The target is TsaE, a tRNA threonylcarbamoyladenosine biosynthesis protein from Candidatus Gottesmanbacteria.

Target sequence: MPVYITNNQRQTFDLGKKLAPSLQGREVLALYGELGAGKTSLISGIINYFIPSKRVLSPTFIIVRHYYPRNKPVKKIIHADLYRLNKLIEISGLGLTEYFNNPSTVMLIEWADRMKKLLPTKRTDIFFKIKSENTREIKIEFNSLNPLN

Starting minibinder: MSDADKFPLYANGMSLTVFLNDDGEWVFVQTDPPEDYDDETDAIALALLAGMIKAQLAEKLSPEEADKIAKEVEKEADEYEKSAKSR

The predicted pose of the binder on its target:
């Protein structure tokens, strides 16, 4: 289980760019951690590997976004930030589960603990801890069982 | 979430579905952006959608609340506009 230490936002972004080539489609990346722990920075790095120079904004009232990479095996990236939703019925209404086995789709979910049992058992869990003002610990569990049941 | 609390909007190649969450906040789901979407195109689309949100919600809410909700989308349009100009 790899654990990474980053000392600024750029390093977290660069970690995302480093991880992205391993994504082939069907992956669900579930991100967990406090506000400001680097989740969106990692996601921005992932998306920028597929769509260079694309701005990826911090969570707002737009809670789901779709991206369409060109000339890559991954043809769709779905970025969901569940910070503003806390009831399972609301989250199920987003239709995210319909994409979990879509062969060219990668799903990146911030605040993924809000999905509870809706998360697929085959997924990547990414845990963020704030170690100090500028230092983050990022722990990646590939193909983990659904630990939030 | 009922269909009465959910409505689609479209402008400049961007789709937003607008709905009311269980806490009484209006939230948005972006789908179907055009391929080759850049930050300038995002800024224009979001600015137009903010105006449409304000107009649509003014029929359901006070003008003050409709404007407050639309301003969240305007803030995002502004961020994309800044990014487009800094390139």
């Amino acid at each position: 289980m790899p654990v990474y230490i980053t000392n600024n936002q750029r390093q977290t972004f660069d970690l995302g760019k480093k991880l992205a080539p391993s994504l082939q489609g069907r992956e669900v990346l579930a991100l967990y951690g406090e506000l400001g722990a680097g989740k969106t920075s990692l996601i921005s790095g992932i998306i920028n590997y597929f769509i260079p120079s694309k701005r990826v904004l911090s969570p707002t009232f737009i809670i789901v976004r779709h991206y369409y990479p060109r000339n890559k095996p991954v043809k769709k990236i779905i970025h969901a930030d569940l910070y503003r939703l806390n009831k399972l019925i609301e989250i199920s209404g987003l239709g995210l589960t319909e994409y979990f086995n879509n062969p060219s789709t990668v799903m990146l979910i911030e605040w993924a603990d809000r999905m509870k049992k809706l998360l697929p058992t085959k997924r990547t869990d990414i845990f963020f801890k704030i170690k100090s003002e500028n230092t983050r610990e990022i722990k990646i569990e590939f193909n983990s069982l659904n630990p939030l049941n | 979430m009922s269909d009465a609390d959910k409505f689609p909007l479209y402008a400049n190649g961007m789709s937003l579905t607008v709905f009311l969450n269980d806490d009484g906040e209006w939230v948005f789901v972006q789908t179907d952006p055009p391929e080759d979407y850049d930050d300038e195109t995002d800024a224009i689309a979001l600015a137009l959608l903010a105006g449409m949100i304000k107009a649509q919600l003014a029929e359901k809410l006070s003008p003050e609340e409709a404007d407050k909700i639309a301003k969240e989308v305007e803030k995002e349009a502004d961020e994309y506009e800044k990014s487009a100009k800094s390139r």

Every structure here is computed, so read each effect on binding as a prediction rather than a measurement.

## Candidate 1: position 39

Is mutating the binder's aspartate 39 to glutamate a gain or a loss for binding?

Result: Seemingly a loss, by prediction. In the starting design, Asp39 forms a salt bridge with the target's Lys54. Glutamate keeps the charge but reaches farther, which may spoil the pairing, though the candidate yields no reliable complex to inspect. The start remains the best design so far.

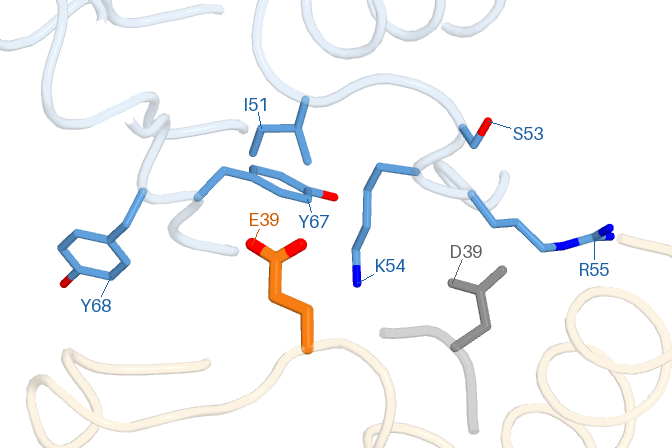
Aspartate 39 to glutamate, overlaid on the earlier pose near Lys54, with the old side chain gray, the new one orange and target residues blue. Here and below, any dashes link polar atoms that lie close in one sampled model; some don't hold up in repeat predictions, and the text doesn't count them.

## Candidate 2: positions 30 and 79

Do glutamine 30 to tryptophan and glutamate 79 to tyrosine make the binder stick better?

Result: No, predicted binding is far worse. The binder's Gln30 pairs its backbone with the target's Val64 and rests against Arg65, while Glu79, on the binder's second helix, bridges to Arg55. The new complex is uncertain, but added bulk and a lost charge are both plausible causes.

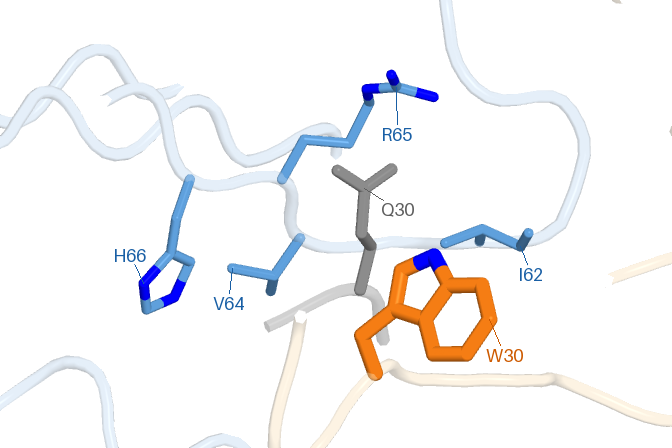
Glutamine 30 to tryptophan, beside the target's Val64, Arg65 and His66.

## Candidate 3: positions 30, 35, 80 and 87

Does combining glutamine 30 to asparagine, glutamate 35 to glutamine, tyrosine 80 to histidine and arginine 87 to alanine improve or worsen binding?

Result: It worsens predicted binding sharply. Besides shortening Gln30, this replaces Tyr80, which lies against the target's Arg55 and Leu57 and hydrogen-bonds to Arg65, and removes the side chain of Arg87, a partner of the target's Ser53. Without a trustworthy pose, the blame cannot be divided.

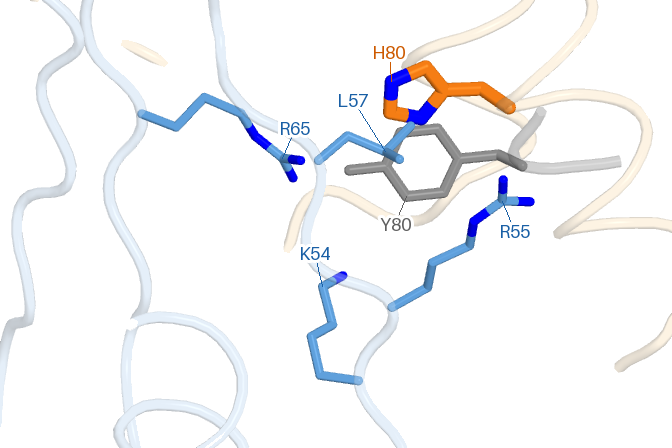
Tyrosine 80 to histidine, near the target's Arg55, Leu57 and Arg65.

## Candidate 4: positions 1, 35, 76 and 79

Does the binder lose affinity with methionine 1 to glutamate, glutamate 35 to serine, glutamate 76 to arginine and glutamate 79 to aspartate?

Result: Yes, much of the predicted affinity is lost, and no convincing complex emerges. The binder's Glu76 and Glu79 normally pair with the target's Arg65 and Arg55. Reversing one charge and shortening the other side chain probably suits this basic patch poorly.

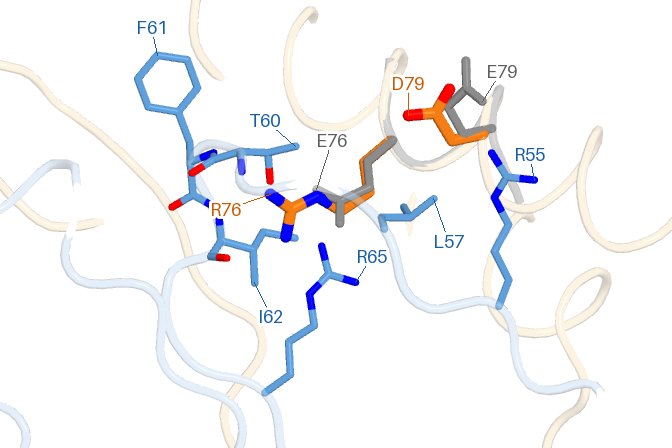
Glutamate 76 to arginine and glutamate 79 to aspartate, overlaid on the earlier pose near the target's Arg55 and Arg65.

## Candidate 5: positions 35, 44, 72 and 80

Are glutamate 35 to lysine, isoleucine 44 to glutamate, glutamate 72 to asparagine and tyrosine 80 to glutamate together a gain or a loss?

Result: A loss, the prediction suggests. The binder's Glu35 only grazes the target's Tyr68 and Arg70, Ile44 makes no lasting contact, Glu72 leans on the target's Phe61, and Tyr80 meets Arg55, Leu57 and Arg65. The new pose is too doubtful to show which mutation matters.

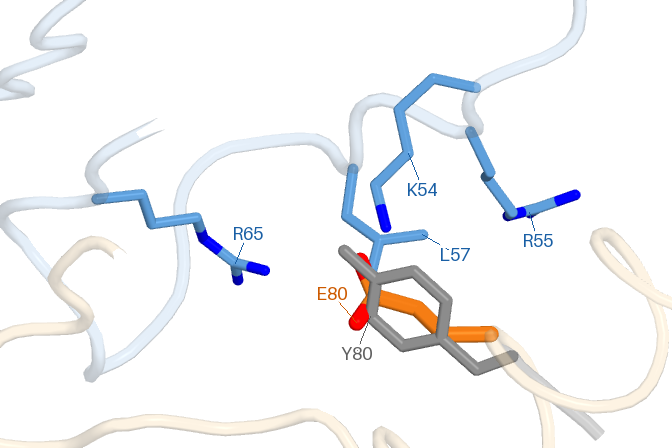
Tyrosine 80 to glutamate, overlaid on the earlier pose near the target's Lys54 and Arg65.

## Candidate 6: positions 48 and 76

Do leucine 48 to phenylalanine and glutamate 76 to tryptophan tighten binding?

Result: No, modelled binding falls steeply, leaving no dependable pose. The binder's Leu48 has no regular target partner, but Glu76 touches the target's Leu57 and Ile62 while pairing with Arg65. Tryptophan cannot supply that salt bridge, which may be part of the problem.

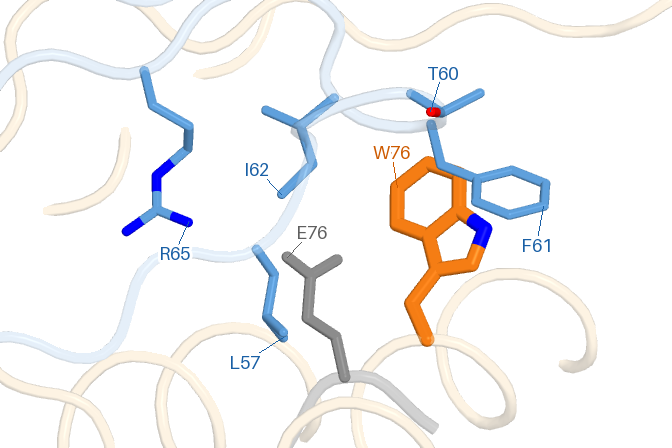
Glutamate 76 to tryptophan, among the target's Leu57, Ile62 and Arg65.

## Candidate 7: positions 21 and 30

Do asparagine 21 to lysine and glutamine 30 to phenylalanine help or hurt?

Result: They are predicted to hurt. The binder's Asn21 hydrogen-bonds to the backbone of the target's Arg84, so lysine would bring a positive charge near an arginine. Phenylalanine strips position 30 of its polar tip. Either could matter, and the complex is too uncertain to tell.

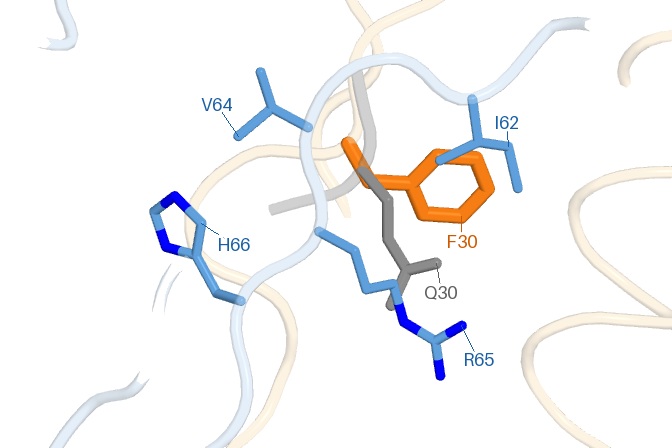
Glutamine 30 to phenylalanine, beside the target's Val64 and Arg65.

## Candidate 8: positions 30 and 35

Is affinity lost with glutamine 30 to isoleucine and glutamate 35 to aspartate?

Result: Yes, the expected loss is large, with no credible pose. The binder's Glu35 is peripheral and keeps its charge, so suspicion falls on Gln30. Isoleucine generally suits strands, but may be a poor neighbor for the target's Arg65.

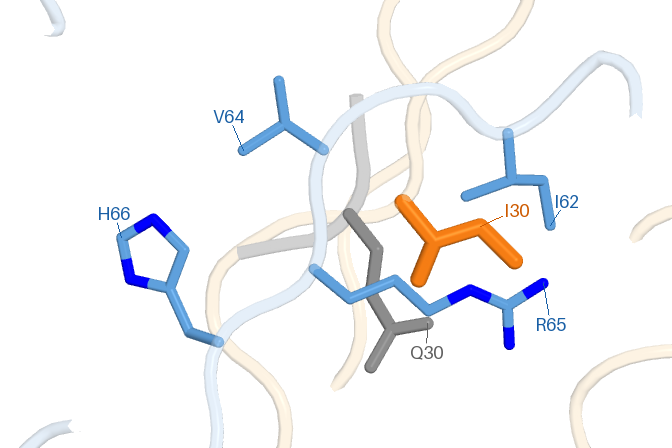
Glutamine 30 to isoleucine, overlaid on the earlier pose near the target's Val64 and Arg65.

## Candidate 9: positions 27 and 80

Do valine 27 to leucine and tyrosine 80 to glutamate add up to a gain or a loss?

Result: Seemingly a gain in predicted binding, and this becomes the best design so far. On the binder's third strand, Val27 touches the target's Ile63 and Arg84; the longer leucine also reaches Phe61 and Leu85. Glu80 trades tyrosine's contacts for salt bridges with the target's Lys54 and Arg65. Elsewhere, the binder's Gln30 and Asp32 gain hydrogen bonds to His66 and Tyr99, respectively. Neither mutation can claim the credit alone, especially as Glu80 also appears in the weaker candidate 5.

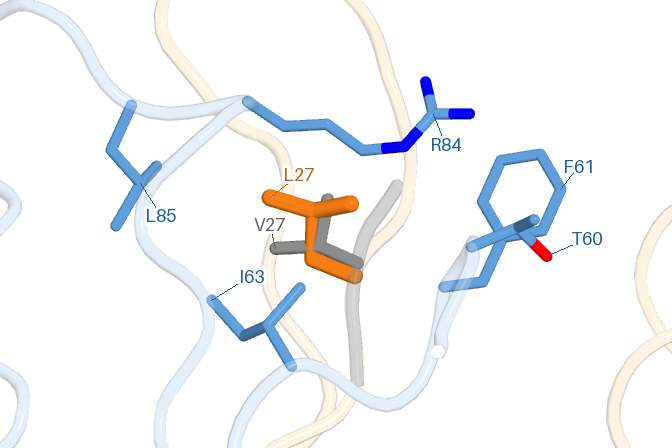
Valine 27 to leucine, among the target's Phe61, Ile63, Arg84 and Leu85.

## Candidate 10: positions 25 and 73

Does the binder hold on better with glutamate 25 to aspartate and valine 73 to lysine?

Result: No, computed binding is worse. The binder's Glu25 forms a salt bridge with the target's Arg84, which the shorter aspartate hardly reaches. Lys73, replacing a valine that skims the target's Ile62, puts a like charge near that same arginine. The binder shifts, and its Leu27 and Glu72 both lose contact with Phe61.

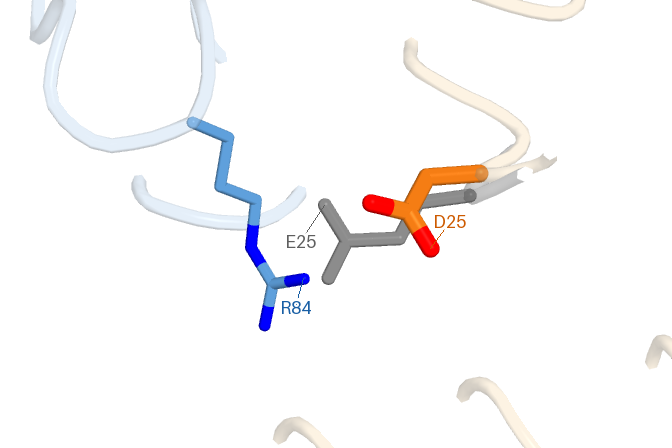
Glutamate 25 to aspartate, beside the target's Arg84.

## Candidate 11: positions 30 and 37

Do glutamine 30 to methionine and tyrosine 37 to glycine improve or worsen binding?

Result: They worsen it greatly in the model. Met30 keeps the backbone pairing with the target's Val64 and His66, but loses glutamine's side-chain hydrogen bonds to Arg65 and the His66 backbone. Gly37 gives up tyrosine's contacts with the target's Tyr68 and Arg70. Every replacement of Gln30 so far has accompanied a loss, hinting that its length and amide both matter, though none comes alone.

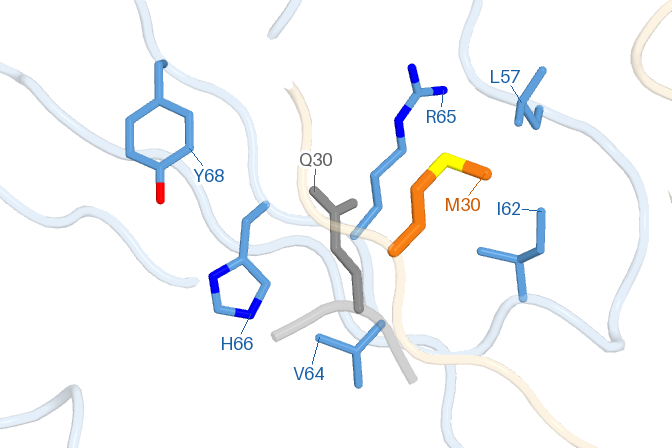
Glutamine 30 to methionine, near the target's Val64, Arg65 and His66.

## Candidate 12: positions 21, 25, 80 and 83

Does affinity drop with asparagine 21 to glutamate, glutamate 25 to glutamine, glutamate 80 to glutamine and serine 83 to tyrosine?

Result: Yes, predicted affinity drops heavily, and the pose becomes unreliable. Neutralizing the binder's Glu25 and Glu80 removes charged partners for the target's Arg84, Lys54 and Arg65. Tyrosine may also be too large to replace Ser83, which hydrogen-bonds to the target's backbone at Ser53 and Arg55.

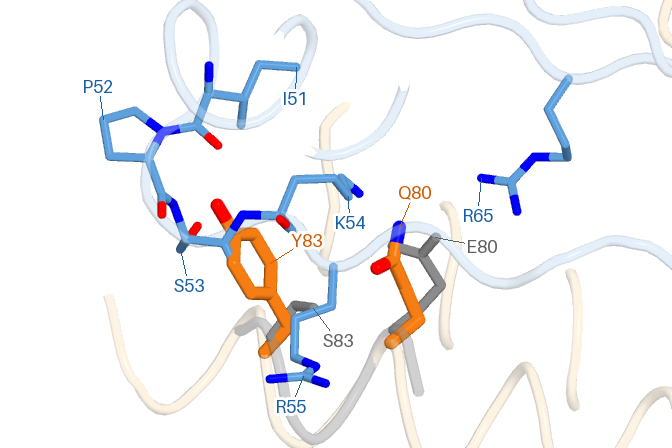
Serine 83 to tyrosine and glutamate 80 to glutamine, overlaid on the earlier pose near the target's Ser53, Lys54, Arg55 and Arg65.

## Candidate 13: position 44

Is isoleucine 44 to glutamate, by itself, a gain or a loss?

Result: A predicted gain, carried forward as the best design so far. Position 44 sits on the binder's first helix, and neither side chain makes lasting contact with the target, so contacts do not explain the improvement. Candidate 5 loses with this same mutation, a reminder that a group's result says little about each member.

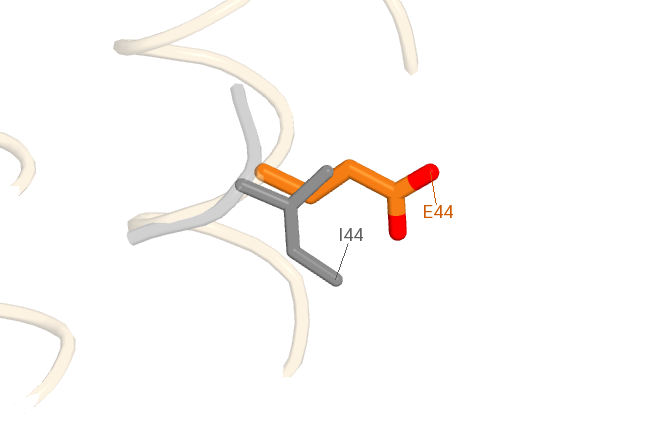
Isoleucine 44 to glutamate, with no target residue close enough to draw.

## Candidate 14: positions 15, 23, 29 and 86

Do serine 15 to glycine, aspartate 23 to lysine, valine 29 to tyrosine and serine 86 to alanine strengthen binding?

Result: Yes, predicted binding improves, making this the best design so far. On the binder's third strand, Val29 touches the target's Ile63 and Val64. Tyr29 keeps Val64, reaches Leu94 with its ring and hydrogen-bonds to the backbone of Gly93. The other mutated positions meet the target faintly or not at all, so tyrosine is the likeliest contributor, though it is not isolated.

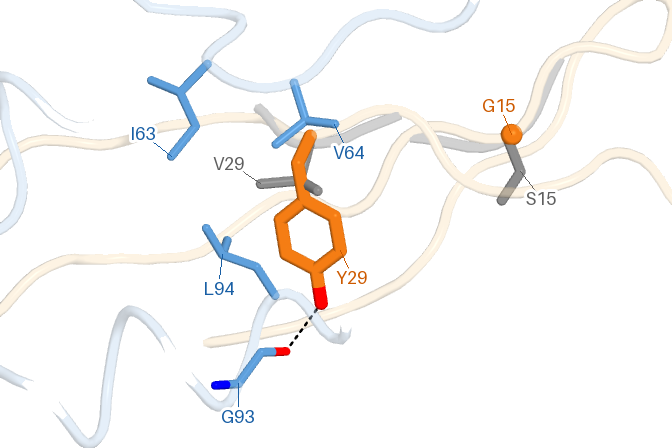
Valine 29 to tyrosine and serine 15 to glycine, with the target's Val64, Gly93 and Leu94.

## Candidate 15: positions 29, 72, 80 and 83

Do tyrosine 29 to isoleucine, glutamate 72 to glutamine, glutamate 80 to tyrosine and serine 83 to glutamate help or hurt?

Result: They hurt badly, by prediction, and no clear pose remains. Isoleucine lacks the hydroxyl that could link the binder's Tyr29 to the target's Gly93, and restoring Tyr80 forfeits the salt bridges to Lys54 and Arg65. Those losses may compound with the replacement of the small Ser83.

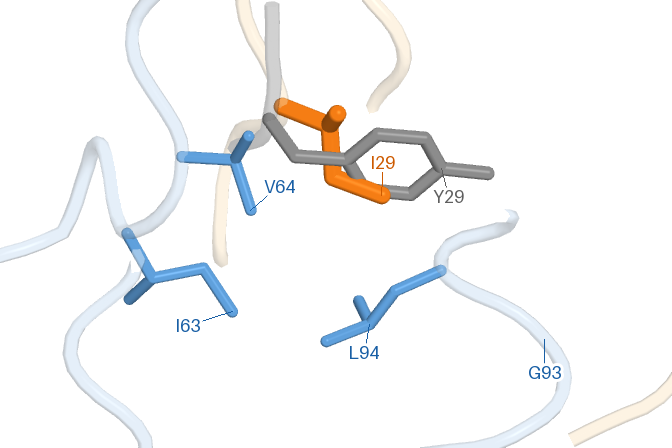
Tyrosine 29 to isoleucine, near the target's Val64, Gly93 and Leu94.

## Candidate 16: positions 42 and 72

Does the binder lose affinity with aspartate 42 to arginine and glutamate 72 to aspartate?

Result: Yes, modelled affinity falls a long way. The binder's Asp42 pairs with the target's Lys54 and Arg65, which would be expected to repel arginine. Shortening Glu72 could also weaken its contact with the target's Phe61, but there is no firm pose to confirm either idea.

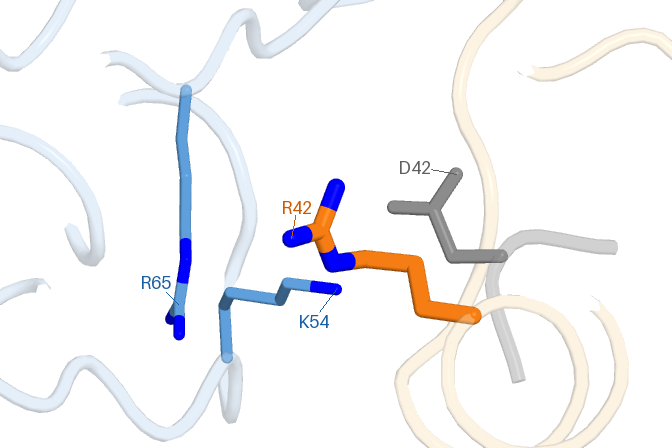
Aspartate 42 to arginine, near the target's Lys54 and Arg65.

## Candidate 17: positions 22 and 72

Are aspartate 22 to serine and glutamate 72 to aspartate a gain or a loss?

Result: Seemingly a large loss in computed binding. Ser22 replaces an unfavorable like charge near the target's Glu90 with a hydrogen bond. However, Asp72 scarcely reaches the target's Phe61, and along the same binder helix Val73 loses Ile62 and Glu80 loses its bridge to Arg65. Shortening Glu72 may unseat this helix, which would fit candidate 16 too.

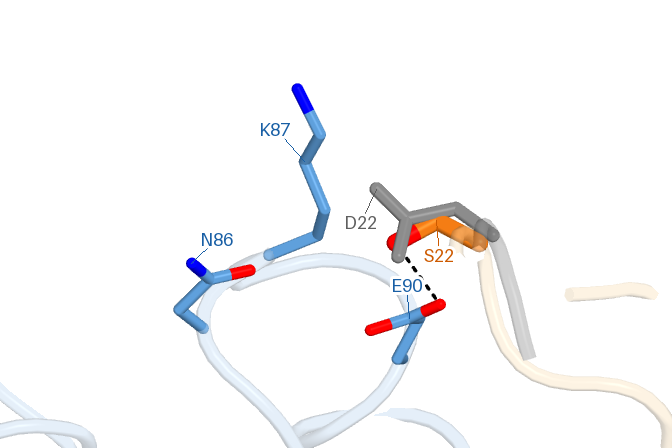
Aspartate 22 to serine, beside the target's Lys87 and Glu90.

## Candidate 18: position 19

Does phenylalanine 19 to arginine make the binder stick better?

Result: No, predicted binding is far worse. Phe19, on the binder's second strand, nestles against the target's Ile63, Leu85 and Leu94. Arginine leaves that hydrophobic patch and only brushes Glu90 and Gly93, while the binder's nearby Asn21 and Asp22 lose hydrogen bonds. As the sole mutation, it shows how much the modelled interface depends on Phe19.

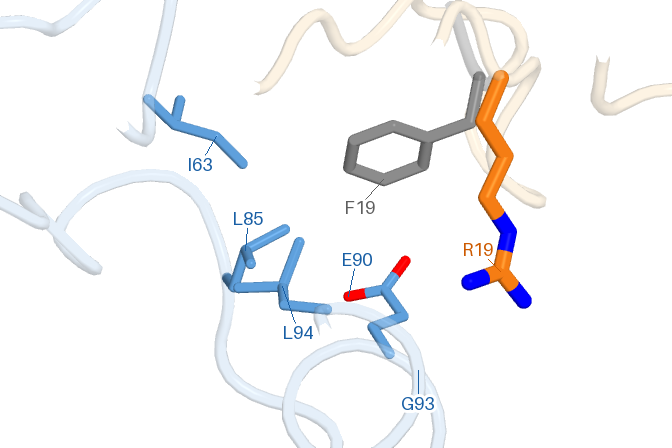
Phenylalanine 19 to arginine, with the target's Ile63, Leu85, Glu90 and Leu94.

## Candidate 19: positions 7 and 19

Do phenylalanine 7 to proline and phenylalanine 19 to methionine improve or worsen binding?

Result: They worsen predicted binding severely. Met19 touches the target's Leu85 and Glu90 but misses Ile63 and Leu94, suggesting that a flexible chain covers the patch less well than a ring. Position 7 has no steady target partner, though proline could disrupt the binder's first strand.

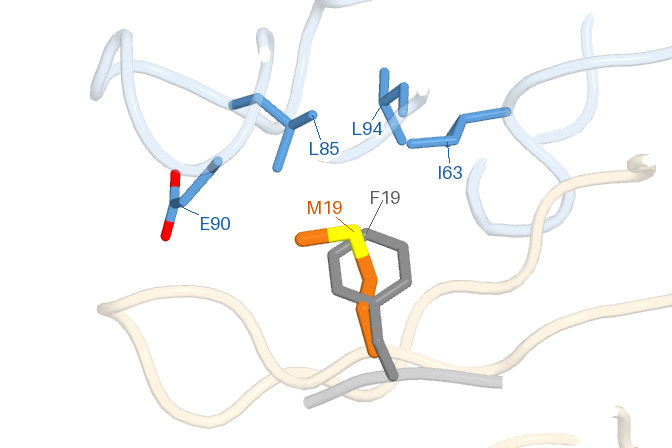
Phenylalanine 19 to methionine, near the target's Ile63, Leu85 and Leu94.

## What this target wants

The best design overall is candidate 14, which also carries the mutations of candidates 9 and 13. It is predicted to bind far better than the start, with a confidently modelled interface.

Final sequence: MSDADKFPLYANGMGLTVFLNDKGEWLFYQTDPPEDYDDETDAEALALLAGMIKAQLAEKLSPEEADKIAKEVEKEADEEEKSAKAR

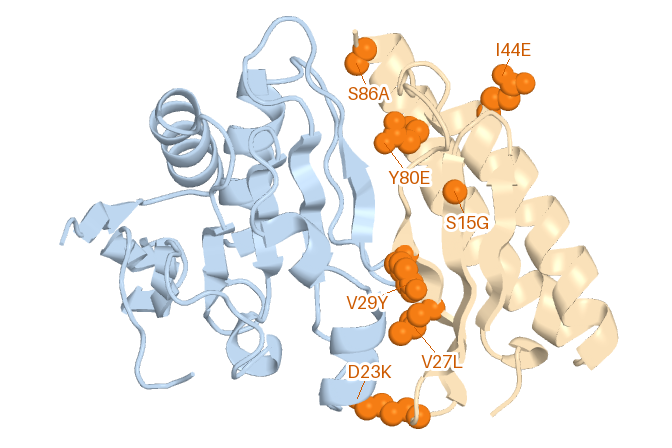
The final complex, with the target pale blue, the binder pale orange and side chains that differ from the start as orange spheres.

The predictions favor a binder strand that pairs, through Phe28 and Gln30, with the target's backbone from Phe61 to His66. Around it they favor well-sized hydrophobic side chains: Phe19 over the target's Ile63, Leu85 and Leu94, Leu27 against Phe61 and Ile63, and Tyr29 reaching Leu94 and Gly93. Position 30 appears to need glutamine's length and hydrogen bonding.

They also favor acids facing the target's basic residues: the binder's Asp39, Asp42, Glu76, Glu79 and Glu80 around Lys54, Arg55 and Arg65, and Glu25 opposite Arg84. Glu72 against the target's Phe61 and a small Ser83 beside its Ser53 seem worth keeping, as does Glu44, for reasons the contacts leave open.

Much of this is inferred from grouped mutations, but the predictions argue against replacing Phe19 or Gln30, bringing positive charge near the target's basic residues, and treating aspartate and glutamate as interchangeable at the interface.